Variants of a nanobody against a Helicobacter recombinase domain

The starting design is a nanobody (VHH) modelled with all three CDR loops against a Helicobacter resolvase/invertase-type recombinase catalytic domain-containing protein.

Target sequence: MHYYIYPAGRTGRTLGKMLDYCEMNATYSFIDDSKKGITLKEQASRIKSQLEKNEAEIVIALTQGIAITQSRMAKLIKNLKTLEINRYFGNEFIQKIILRVCQKAQIEVQRLSSRGGGIY

Starting design: EVQLVESGGGLVQPGGSLRLSCAASGRGFSLMMMAWYRQAPGKGRELVAGIDVLVDTDYADSVKGRFTISRDNAKNTLYLQMNSLRPEDTAVYYCVAIFDPGGFEVSTDPSSYDYWGQGTLVTVSS

Residues are numbered sequentially along each chain, not by an antibody scheme. In CDR1, binder R27 meets target A105 and Q106, while binder L31 lies against a helical surface. In CDR2, binder D52 and D56 form salt bridges with target R10. CDR3 covers a hydrophobic patch and follows the target loop around S113. All structures and effects here come from comparing computed models, not from measurement. Each variant is made from the best design so far, the incumbent.

1. Problem: What does G28S do to predicted binding? Solution: It impairs it severely. Binder G28, in CDR1, only grazes target Y21 and A105, yet with serine the model finds no reliable placement for the nanobody. Such light contacts do not explain the loss, though the loop may need glycine's small size or backbone freedom. G28 stays.

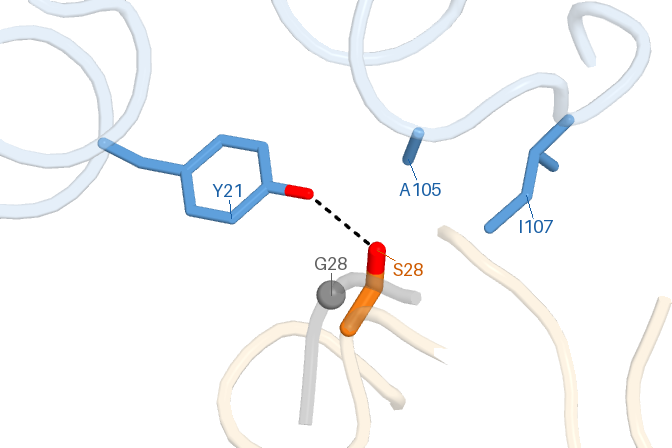
G28S beside target Y21, A105 and I107, with the old side chain in gray, the new in orange and target residues in blue. These views use one predicted model apiece and draw its polar contacts as dashes; the text goes by what most predictions agree on, which may be fewer bonds.

2. Problem: With L31F, would the binder be expected to hold the target more firmly? Solution: Yes, more firmly. Binder L31 rests on target K17, M18, Y21 and V101, and phenylalanine keeps the same partners, probably filling this largely nonpolar site more fully. Elsewhere, binder F99 gains target C102, while binder L54 loses target K17 and binder P101 loses target M18. The L31F variant becomes the incumbent.

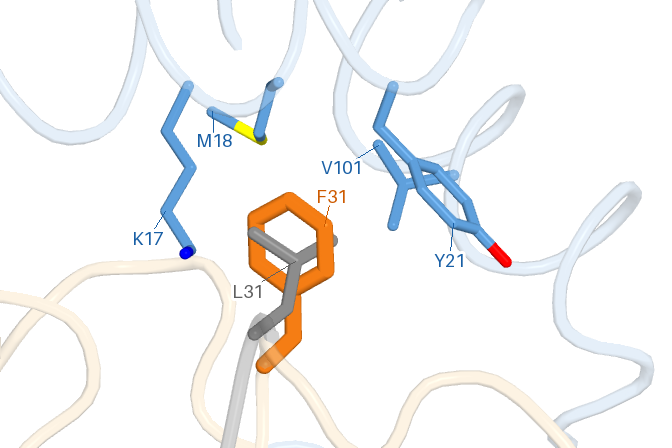
L31F among target K17, M18, Y21 and V101.

3. Problem: Is predicted binding impaired by R27H? Solution: No, it is roughly preserved. Histidine still lies against target A105 and Q106 but lacks arginine's hydrogen bond to Q106, and binder S112 picks up contact with target R115. That hydrogen bond seems either to matter little or to be compensated. The incumbent keeps R27.

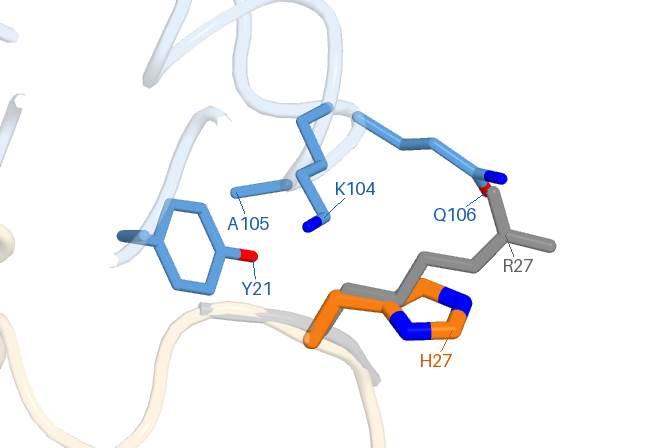
R27H near target Y21, K104, A105 and Q106.

4. Problem: Give a verdict on F99R: tighter, looser or the same in the model? Solution: Much looser. Binder F99, in CDR3, nestles among target V101, C102, I107 and L112, and its backbone hydrogen-bonds to that of target S113. Arginine leaves no dependable pose, plausibly because a charge is costly to bury in such oily surroundings. F99 stays.

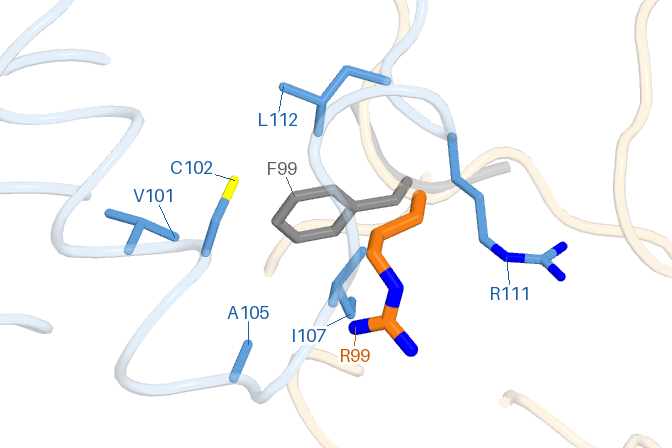
F99R laid onto the incumbent's pose, with target V101, C102, I107 and L112.

5. Problem: Briefly, how does L54G affect computed binding? Solution: It impairs it greatly. Binder L54, in CDR2, leans on target R10 and R13, and with glycine the docking becomes uncertain. Arginine has a hydrocarbon stem beneath its charged tip, and removing leucine probably removes useful packing against those stems. L54 is retained.

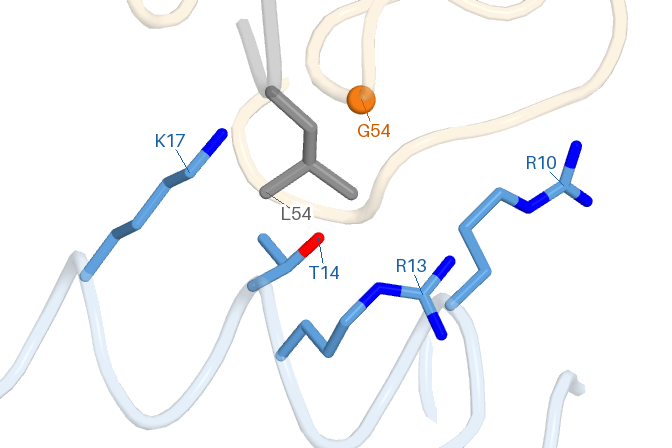
L54G beside target R10, R13, T14 and K17.

6. Problem: Would D52N give a firmer predicted hold? Solution: No, a far weaker one. Binder D52 forms a salt bridge with target R10. Asparagine is nearly the same size but neutral, and it yields no convincing complex, which suggests that the charge itself matters. D52 stays.

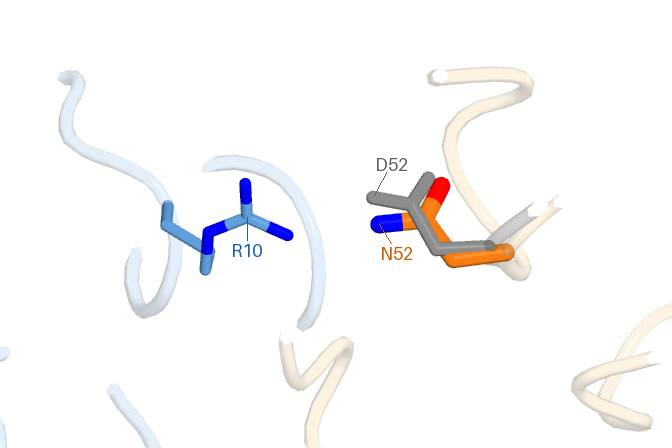
D52N next to target R10.

7. Problem: Is modelled binding impaired by S30F? Solution: Yes, badly. Binder S30, in CDR1, only brushes target K17, and the phenylalanine variant cannot be placed with confidence. A bulky ring may crowd the interface or disturb the loop, but the contacts do not settle the cause. S30 remains.

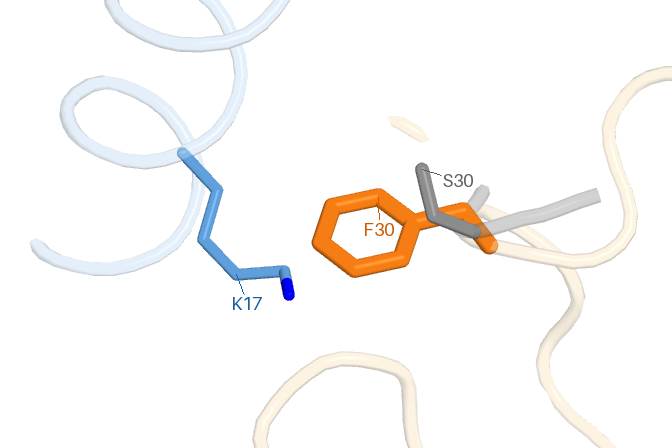
S30F next to target K17.

8. Problem: Tighter, looser or the same: what is the prediction for G102T? Solution: About the same. Binder G102, in CDR3, skims target T14, and threonine skims both T14 and target I98. There appears to be room for a small side chain, but little to gain from this one. The incumbent keeps G102.

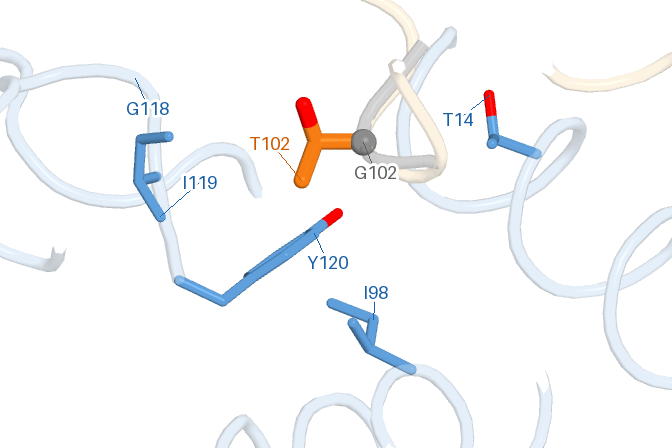
G102T with target T14, I98, G118, I119 and Y120.

9. Problem: What does L54D do to predicted binding? Solution: It impairs it sharply. Where binder L54 packs against target R10 and R13, aspartate gives no trustworthy pose. Opposite charges nearby do not guarantee a salt bridge, and leucine's nonpolar bulk seems to serve this spot better. L54 stays.

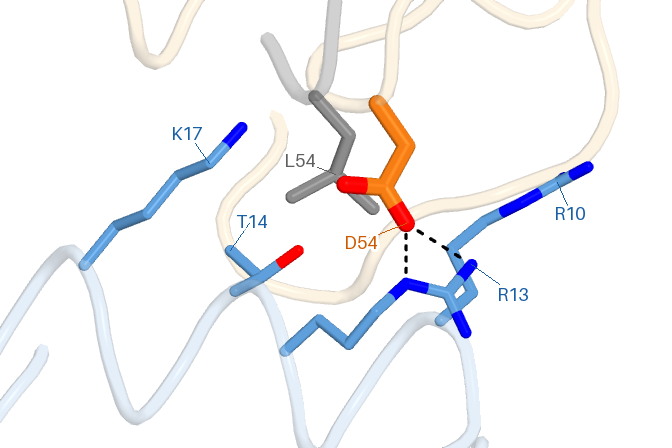
L54D beside target R10, R13, T14 and K17.

10. Problem: With G28I, would the modelled binder hold on more firmly? Solution: No, far less firmly. In place of glycine's faint contact with target Y21 and A105, isoleucine presses on target A105 and I107, while binder R27 loses its packing against target Q106. Both a small polar and a larger nonpolar side chain fare poorly here, so the loop's fit may depend on glycine. G28 is kept.

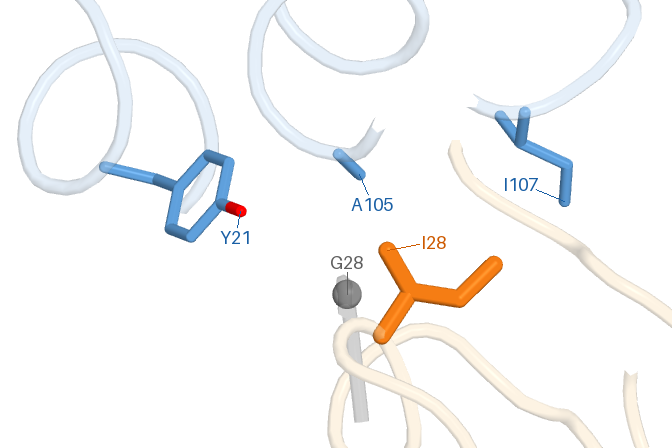
G28I beside target Y21, A105 and I107.

11. Problem: Is computed binding impaired by F99Y? Solution: Yes, severely. Tyrosine adds only a hydroxyl to the binder ring that sits among target V101, C102, I107 and L112, yet the model no longer settles on a pose. The pocket probably lacks either the space or a polar partner for that group. F99 remains.

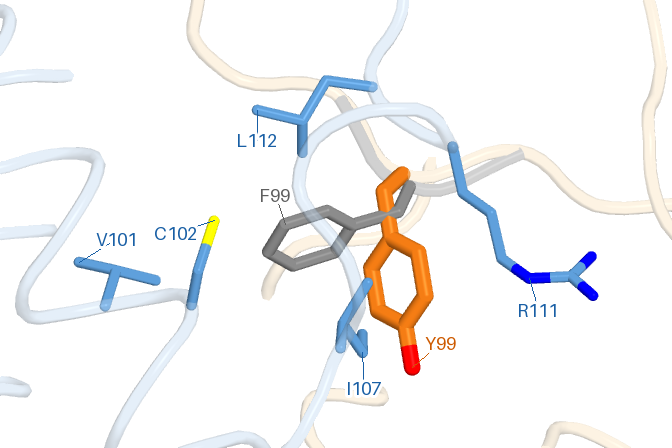
F99Y laid onto the incumbent's pose, with target V101, C102, I107, R111 and L112.

12. Problem: Give a verdict on D114L: tighter, looser or the same predicted binding? Solution: Tighter. Binder D114, in CDR3, hardly reaches target R111, whereas leucine packs against it, perhaps along its hydrocarbon stem. Elsewhere, binder R27 trades packing on target Q106 for a hydrogen bond to the backbone of target K104. Binder I98 gains target L112 and binder F104 gains target S113, while binder F99 loses target C102 and L112. The benefit may therefore come partly from a wider resettling. D114L joins L31F in the incumbent.

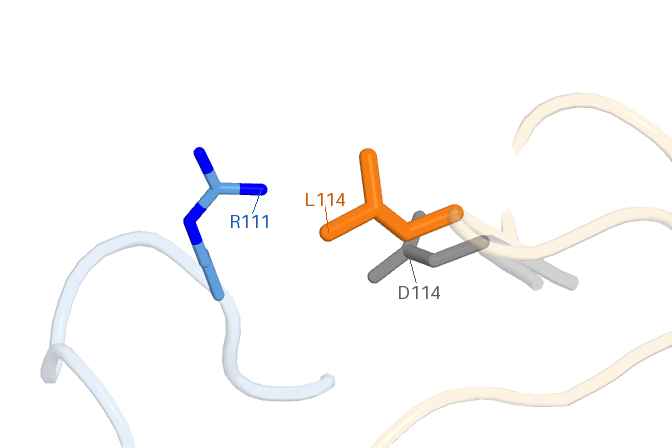
D114L next to target R111.

13. Problem: Briefly, how does L54E affect modelled binding? Solution: It impairs it greatly. Glutamate reaches farther than aspartate, but it too replaces leucine's packing on target R10 and R13 with an uncertain pose. Together with the glycine result, this points to a need for nonpolar contact. L54 stays.

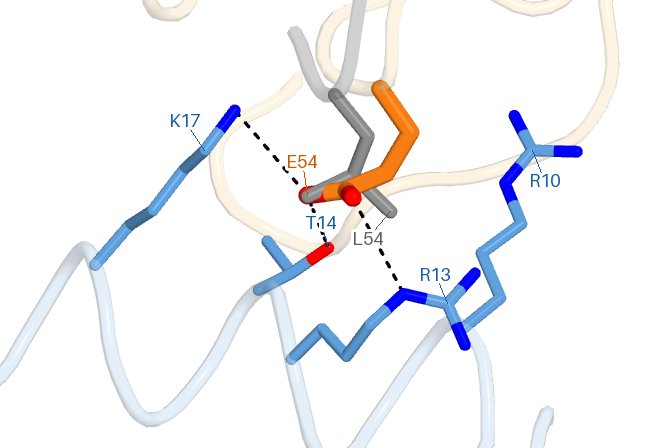
L54E beside target R10, R13, T14 and K17.

14. Problem: Would P101L be expected to give a firmer hold? Solution: Yes, a firmer one. Binder P101, in CDR3, touches target M18, I98 and L112, and leucine keeps these while adding target V101. Its longer side chain likely fills the hydrophobic patch better, though a freer backbone could also help. Binder R27 regains target Q106, while binder D100 loses target S113 and binder F104 loses target S114. P101L is carried forward.

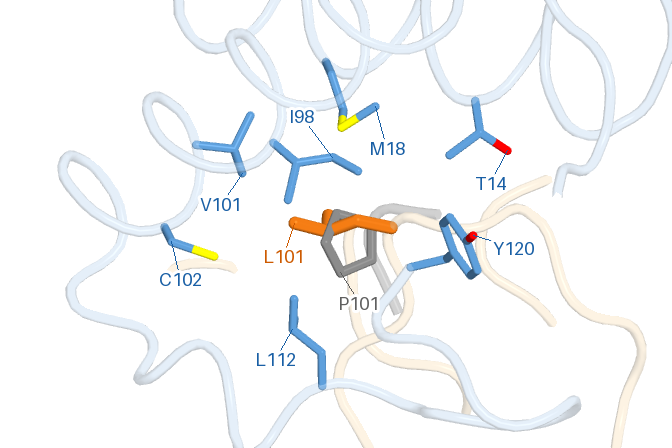
P101L among target M18, I98, V101 and L112.

15. Problem: Is predicted binding impaired by F99L? Solution: Yes, heavily. In the incumbent, binder F99 rests on target I107 and pairs backbone to backbone with target S113. Leucine keeps the I107 contact but loses that hydrogen bond, although binder F104 regains target S114. Hydrophobicity alone appears insufficient, and the ring's shape may help position the backbone. F99 stays.

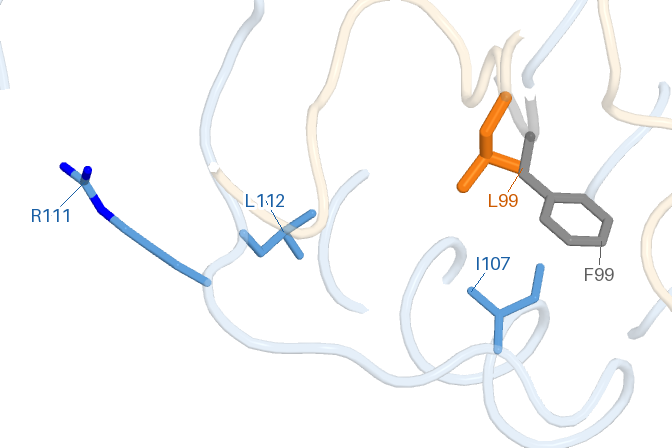
F99L near target I107, R111 and L112.

The best design of the series carries L31F+P101L+D114L. Its predicted binding is far better than that of the start, and its interface is modelled with confidence.

Final design: EVQLVESGGGLVQPGGSLRLSCAASGRGFSFMMMAWYRQAPGKGRELVAGIDVLVDTDYADSVKGRFTISRDNAKNTLYLQMNSLRPEDTAVYYCVAIFDLGGFEVSTDPSSYLYWGQGTLVTVSS

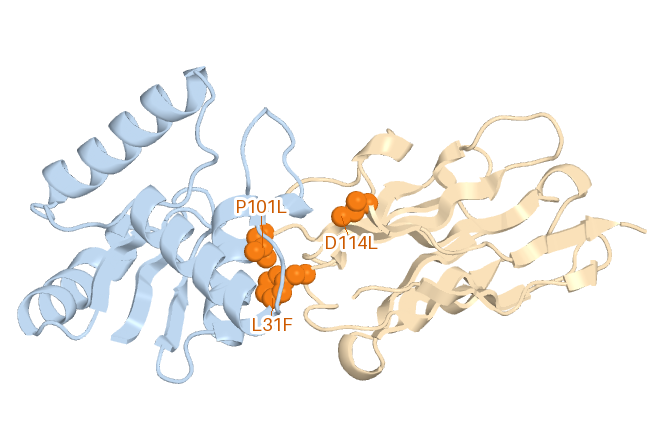
The final complex, with the target in pale blue, the binder in pale orange and the side chains of L31F+P101L+D114L as orange spheres.

What, then, does this target want from a binder? The predictions favor ample nonpolar side chains on its hydrophobic face: binder F31 against target M18, Y21 and V101, and binder L101 against target M18, I98, V101 and L112. At binder position 99, beside target I107 and backbone-bonded to target S113, they favor phenylalanine over arginine, tyrosine or leucine.

Around the target's arginines, the favored chemistry depends on position. Binder D52 supplies a negative charge for target R10, as does the untested D56. Leucine is preferred to an acid at binder position 54, against target R10 and R13, and at binder position 114, against target R111.

In the binder, the models tolerate histidine at 27 and threonine at 102 without rewarding either. They argue against replacing G28, placing a bulky ring at 30, neutralizing D52, or exchanging L54 for glycine or an acid.